Scientist: The target is a YjbQ family protein from Pseudomonadota.

Target sequence: MRQEFFTLELVTNGQKLYEFTENTLHWIDDLNLNNGLLNLSIQHTSASLIVQENADPDVRIDLKNYFNKLVPMDENLYIHKSEGKDDMPAHIKSALTNNQISLSIKDKKLLLGTWQGLYLFEHRTSKHKRKIIHHYFGD

Starting minibinder sequence: MSPAEELRAAIEELVRRHPDDREGRRLLASARGALLAYRYGYAGPPEEMEAILAELAREIRRFLRENQ

The two are predicted to dock like this:
Amino acid sequence: MRQEFFTLELVTNGQKLYEFTENTLHWIDDLNLNNGLLNLSIQHTSASLIVQENADPDVRIDLKNYFNKLVPMDENLYIHKSEGKDDMPAHIKSALTNNQISLSIKDKKLLLGTWQGLYLFEHRTSKHKRKIIHHYFGD
Amino acid sequence: MSPAEELRAAIEELVRRHPDDREGRRLLASARGALLAYRYGYAGPPEEMEAILAELAREIRRFLRENQ
């Protein structure tokens, strides 16, 4: 039984989906990870993780815009106000999305479809450094 | 040149000539996704992926010809 850990750090600048698929694939390749489960977890409460289409950029633009309509930066809607008007909306967007992704690795390959990408979904409007824990458990 | 090398060359020219074109950006994103899947081998047999890469290169070259 083999376990491996890796913390990926990404710098974000504003609300957007930031693809990190290649970082994860490179790590799997470098460590020659064979068969197992990979858990990805974000160590933040105002950004989240998603598997999404990496071909048409309009998909990601529409996702961002839709979540901004769903959870507006209207201070009158929230009692938590001390960390800026984007903070409580970011917490809500994170709660509505995922803080973890579970993926299979088989024969040294991460089981993704051709057009699937791994994304950090940044919900804050300014620059942040975000940590994504990679945890492999397999053979 | 291999299909992957041809596609990478087409991408480079697309980014240089049409960095802000909406259709160009869609072609670029598709090409980068396919190259990633090809490099790491997770989306099927190499020959099937090479056919996809070759078609994407042809689409980008057609776009470049039509948008001089």

All structures and effects on binding here are computed estimates, with no experimental test behind them.

What happens with Ala29Met and Tyr40Gln in the binder's second helix? Ala29 rests against the target's Ala55 and Pro57, and Tyr40 against its Leu25 and His26.

Colleague: The mutant ranks far lower, with no reliable binding pose. Methionine may crowd a snug site, or glutamine may be a poor replacement for the ring, but the pair can't be separated.

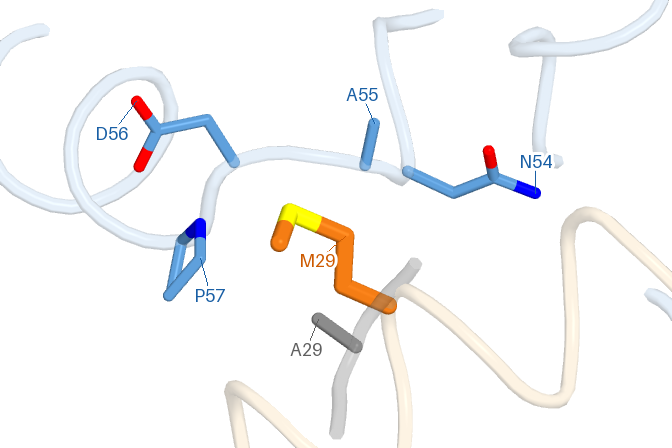
Ala29Met near the target's Ala55 and Pro57, with the old side chain gray, the new one orange and target residues blue. Here and below, any dashes link polar atoms that lie close in one sampled model; some don't hold up in repeat predictions, and the text doesn't count them.

Scientist: What about Tyr40Trp alone, at that same contact with Leu25 and His26?

Colleague: Predicted binding is improved, making this the running best. Trp40 keeps both neighbors, reaches the target's Glu22 and Asp29, and hydrogen-bonds to Glu22, with a backbone-mediated bond to Lys109 too. Nearby, binder Ser30 gains a hydrogen bond to target Trp115, while a few other contacts lapse. The broader ring plausibly covers more of the target's helix.

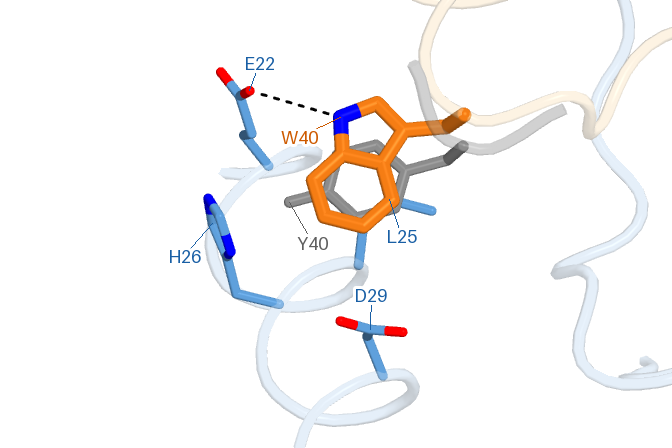
Tyr40Trp beside the target's Glu22, Leu25, His26 and Asp29.

Scientist: Take Ser30Phe with Arg39Gln. Ser30 has that backbone-mediated bond to Trp115, and Arg39 forms a salt bridge with the target's Glu22.

Colleague: That is a predicted loss. Phe30 keeps the bond and lies against the target's Glu53, Ala55, Asp56 and Trp115, but Gln39 makes no lasting contact. The missing charge pair could be responsible, as could a greasy ring beside acidic residues.

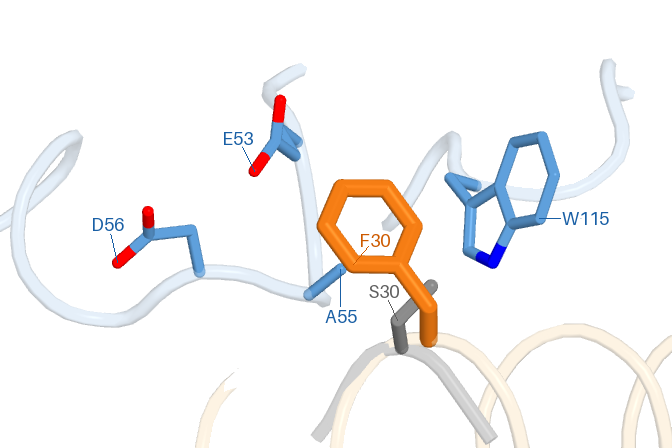
Ser30Phe among the target's Glu53, Ala55, Asp56 and Trp115.

Scientist: And Arg39Lys with Ala43Gly? Arg39 pairs with Glu22, while Ala43, in the loop after the binder's second helix, touches target Thr114.

Colleague: This mutant ranks higher and becomes the running best. Lys39 preserves the salt bridge, and Gly43 hydrogen-bonds to Thr114 through the backbone. The binder's Ser30, Ala29 and Tyr42 also gain contacts with the target's Ala55, Pro57 and Gly113, respectively, though Trp40 loses its bond to Lys109. Glycine may let the loop settle closer, but either substitution could contribute.

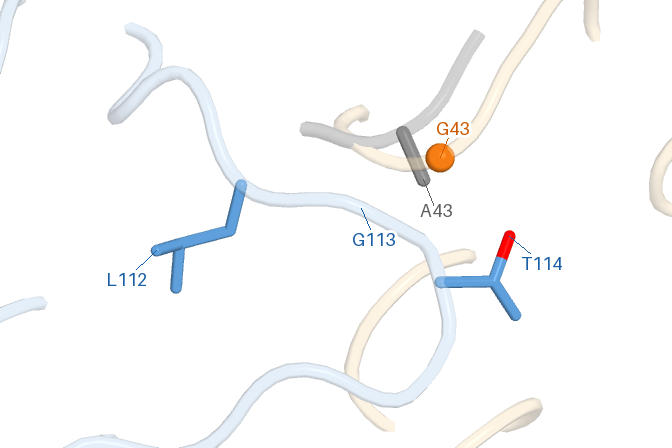
Ala43Gly near the target's Leu112, Gly113 and Thr114.

Scientist: How does Trp40Phe fare? The tryptophan hydrogen-bonds to Glu22 and also covers Leu25, His26 and Asp29.

Colleague: It is predicted to strengthen binding, so Phe40 is carried forward. The ring stays against Leu25, His26 and Asp29 but leaves Glu22, and Lys39 loses its salt bridge. The contacts don't explain the gain, though they suggest that those polar links to Glu22 are dispensable here.

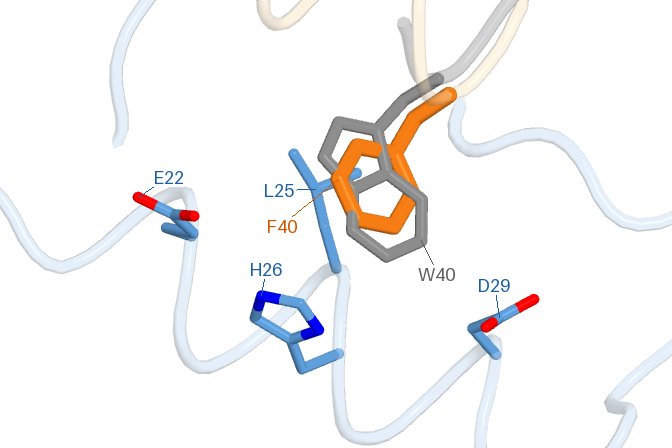
Trp40Phe with the target's Glu22, Leu25, His26 and Asp29.

Scientist: Then Phe40Leu, replacing the ring that sits on Leu25, His26 and Asp29?

Colleague: Predicted binding is sharply reduced, and no convincing pose emerges. Leucine is hydrophobic too, so greasiness alone seems insufficient. This patch probably needs a broad, flat aromatic face.

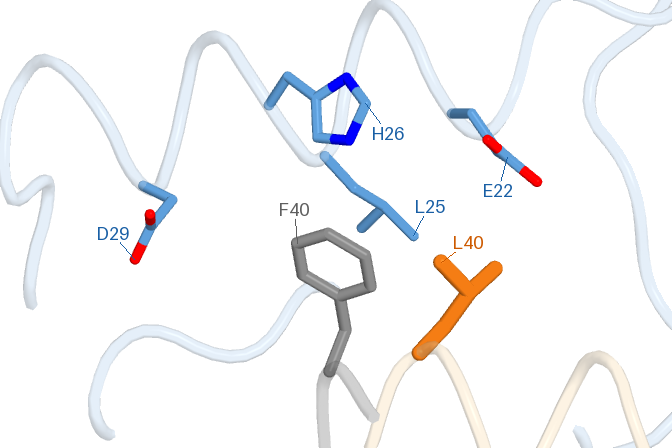
Phe40Leu facing the target's Glu22, Leu25, His26 and Asp29.

Scientist: What of Leu36Phe with Phe40Asn? Binder Leu36 nestles against the target's Thr21, Glu22 and Leu25, one helical turn from Phe40 on Leu25, His26 and Asp29.

Colleague: A large predicted loss, with the binder's placement left uncertain. Removing the ring at position 40 could be enough, judging by the leucine mutant, so Phe36 can't be assessed separately.

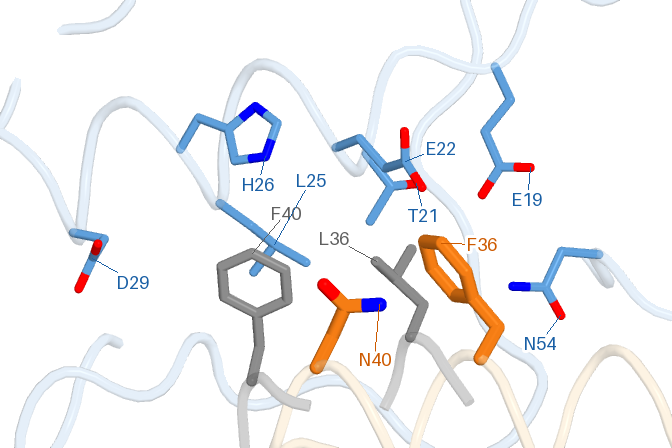
Leu36Phe and Phe40Asn near the target's Thr21, Glu22, Leu25, His26 and Asp29.

Scientist: Consider Phe40Tyr with Gly44Leu. Phe40 has those same neighbors, and Gly44, in the binder's loop, has no stable contact with the target.

Colleague: The pair is predicted to be helpful and gives the new running best. Tyr40 lies on Glu22, Leu25 and His26, and Leu44 just grazes Thr114. Lys39 recovers its salt bridge, while Gly43 loses its bond to Thr114. Keeping an aromatic ring likely preserves the fit, but this doesn't show that tyrosine itself beats phenylalanine.

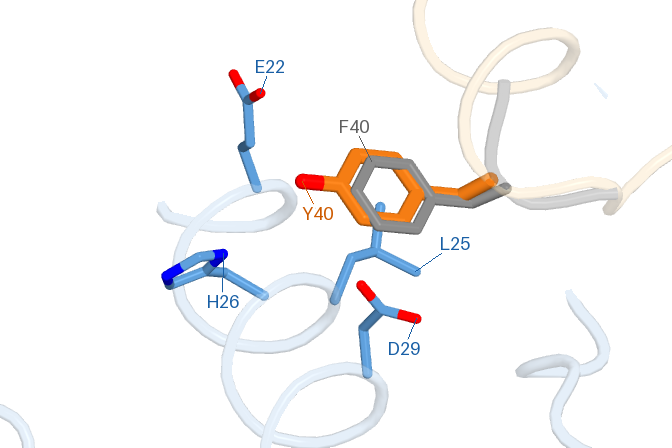
Phe40Tyr beside the target's Glu22, Leu25, His26 and Asp29.

Scientist: What about Ser30Asn and Lys39Leu? Ser30 makes backbone-mediated hydrogen bonds with Ala55 and Trp115, and Lys39 pairs with Glu22.

Colleague: Together they are predicted to weaken binding greatly. Asn30 touches Ala55 and bonds to the backbone of Asp56, but the serine's bonds are gone, and Leu39 has no steady partner. The binder's Arg26 and Ala29 also lose packing against Asp56 and Ala55. Disturbing the fit along this target loop may add to the cost of removing the charge.

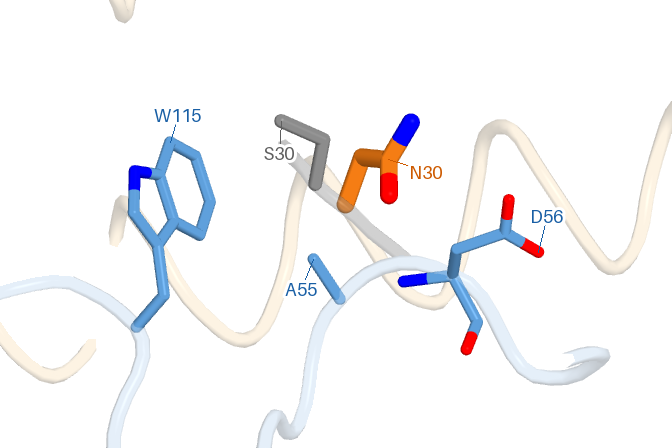
Ser30Asn near the target's Ala55, Asp56 and Trp115.

Scientist: And Ser30Arg alone, at the serine bonded to Ala55 and Trp115?

Colleague: Predicted binding is essentially unchanged, and the running best keeps serine. Arg30 retains the Trp115 bond and trades the Ala55 bond for packing. Its flexible chain seems to be accommodated, but it forms no salt bridge.

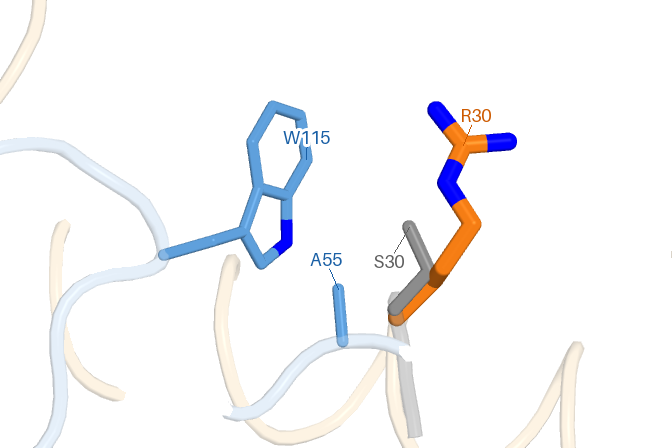
Ser30Arg with the target's Ala55 and Trp115.

Scientist: How about Ser30Tyr, again replacing the serine that links to Ala55 and Trp115?

Colleague: It ranks lower. Tyr30 keeps the Trp115 bond and presses against Ala55, Asp56 and Trp115, but the Ala55 bond goes, and binder Ala29 slips off Pro57. A rigid ring may push this stretch out of place, which would also fit the Phe30 mutant.

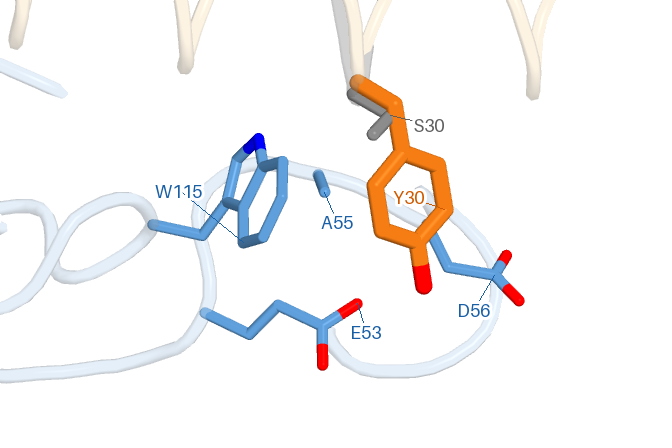
Ser30Tyr among the target's Glu53, Ala55, Asp56 and Trp115.

Scientist: What do Ala34Pro and Leu36Gln do? Binder Ala34 touches Trp115, and Leu36 sits against Thr21, Glu22 and Leu25.

Colleague: They are predicted to be very harmful. Pro34 still touches Trp115, and Gln36 keeps Thr21 and Leu25. Binder Arg32 gains a salt bridge to target Glu19, but binder Arg22 loses its bridge to Asp58, and Arg26 and Ala29 lose packing on the same target loop. Proline may distort the helix, and glutamine puts a polar group on a partly hydrophobic patch; either could matter.

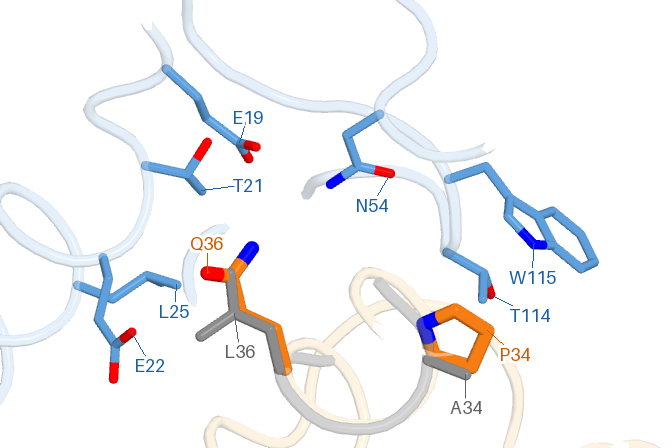
Leu36Gln and Ala34Pro near the target's Thr21, Glu22, Leu25 and Trp115.

Scientist: Take Tyr40Asp with Tyr42His. Tyr40 covers Glu22, Leu25 and His26, while Tyr42, in the binder's loop, lies on the target's Leu25, Leu112 and Gly113.

Colleague: The mutant ranks far lower and has no dependable pose. Aspartate removes the ring and brings negative charge near Glu22 and Asp29, while histidine offers the leucines less hydrophobic surface. Both are plausible causes.

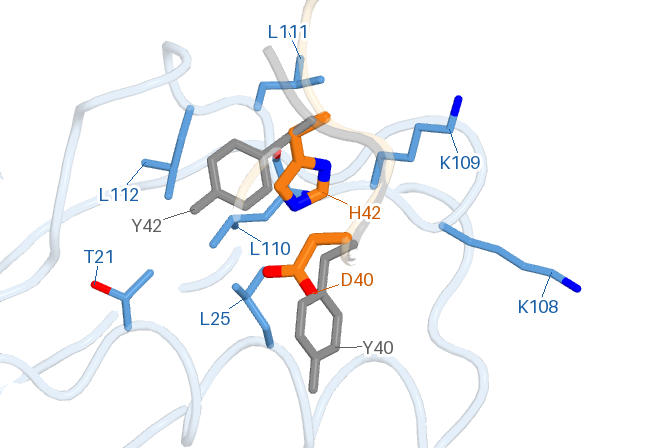
Tyr42His and Tyr40Asp, laid onto the earlier design's pose, near the target's Leu25, Lys109 and Leu112.

Scientist: And Arg22Lys, Leu36Tyr and Tyr40His together? Binder Arg22 pairs with Asp58, Leu36 contacts Thr21, Glu22 and Leu25, and Tyr40 contacts Glu22, Leu25 and His26.

Colleague: Predicted binding is greatly reduced, without a credible bound arrangement. Histidine may be too small and polar for position 40, or tyrosine too bulky for position 36, and lysine's shorter reach could also play a part.

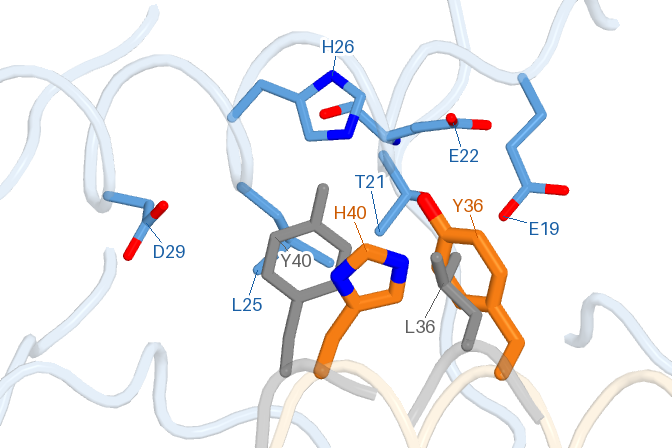
Leu36Tyr and Tyr40His near the target's Thr21, Glu22, Leu25 and His26.

Scientist: What about Leu28Val, Ser30Arg and Ile52Val? Binder Leu28 has no persistent target contact, Ser30 bonds to Ala55 and Trp115, and Ile52, in the binder's third helix, touches Trp115.

Colleague: That is a predicted gain, and all three enter the running best. Val28 stays off the target, Val52 still touches Trp115, and Arg30 rests on Ala55 and Trp115 while keeping the Trp115 bond. Since Ser30Arg alone was neutral, the valines probably contribute, perhaps by adjusting the binder's own packing. The contacts don't settle it.

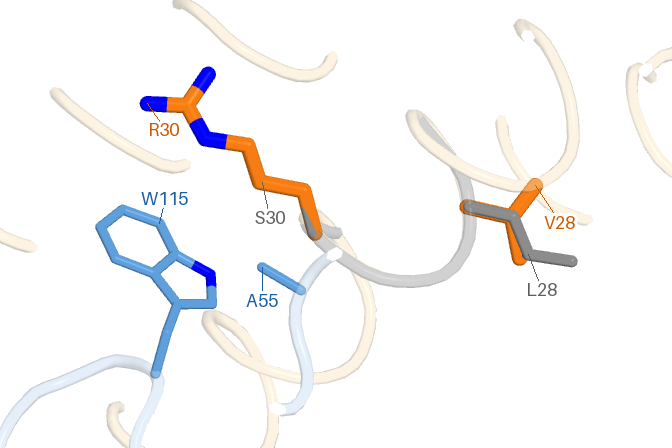
Ser30Arg and Leu28Val, shown with the target's Ala55 and Trp115.

Scientist: Then Arg30Thr, where the arginine leans on Ala55 and Trp115 and bonds to the latter?

Colleague: It is predicted to be harmless but no improvement, so arginine stays. Thr30 makes the same contacts, although binder Arg26 loses its salt bridge to Asp56. Positive charge appears unnecessary at position 30.

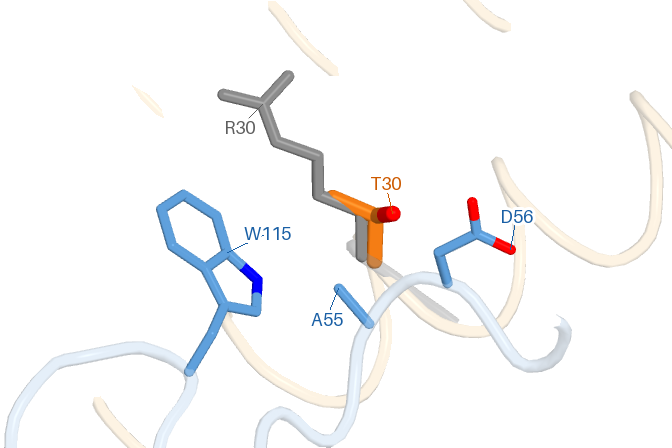
Arg30Thr near the target's Ala55, Asp56 and Trp115.

Scientist: Which design is best overall?

Colleague: The one carrying Leu28Val, Ser30Arg, Arg39Lys, Ala43Gly, Gly44Leu and Ile52Val, with tyrosine back at position 40. It ranks far higher than the start, and its interface is predicted with confidence.

Final sequence: MSPAEELRAAIEELVRRHPDDREGRRLVARARGALLAYKYGYGLPPEEMEAVLAELAREIRRFLRENQ

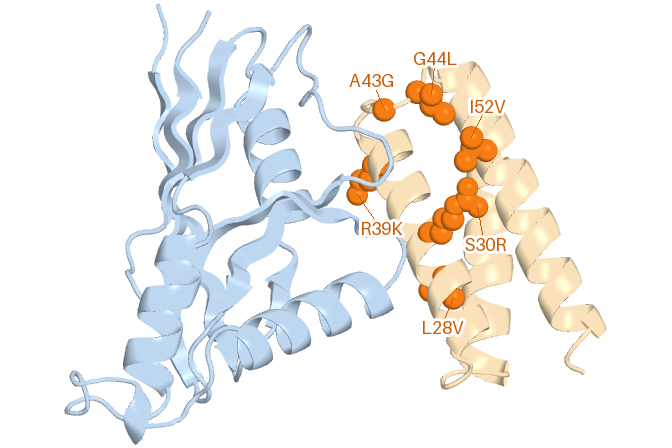
The whole final complex, with the target pale blue, the binder pale orange and side chains that differ from the start as orange spheres.

Scientist: So what does this target want from a binder?

Colleague: The predictions most clearly favor a large aromatic side chain at binder position 40, against the target's Leu25 and His26. Tyrosine, phenylalanine and tryptophan all serve, whereas leucine, and every mutant with glutamine, asparagine, aspartate or histidine there, ranks far lower. Binder Leu36 and Tyr42 complete the cover over Leu25 and seem worth keeping, though neither was changed alone.

Around the target's Thr114 and Trp115, the favored design has small residues, Ala34, Ala37 and Val52, along with Met49, while Gly43 bonds backbone to backbone with target Leu112. Ala29 fits against the target's Ala55 and Pro57. Position 30 accepts serine, arginine or threonine, all retaining the backbone-mediated bond to Trp115.

Positive side chains face the target's acids: Arg22 and Arg26 at Asp58, Arg26 also at Asp56, and Lys39 at Glu22. Both mutants without a charge at position 39 rank lower, though each carries another change and the salt bridge itself is not always needed.

Above all, the predictions argue against losing the large ring at position 40 or adding one at position 30 and, less directly, against proline within the binding helix.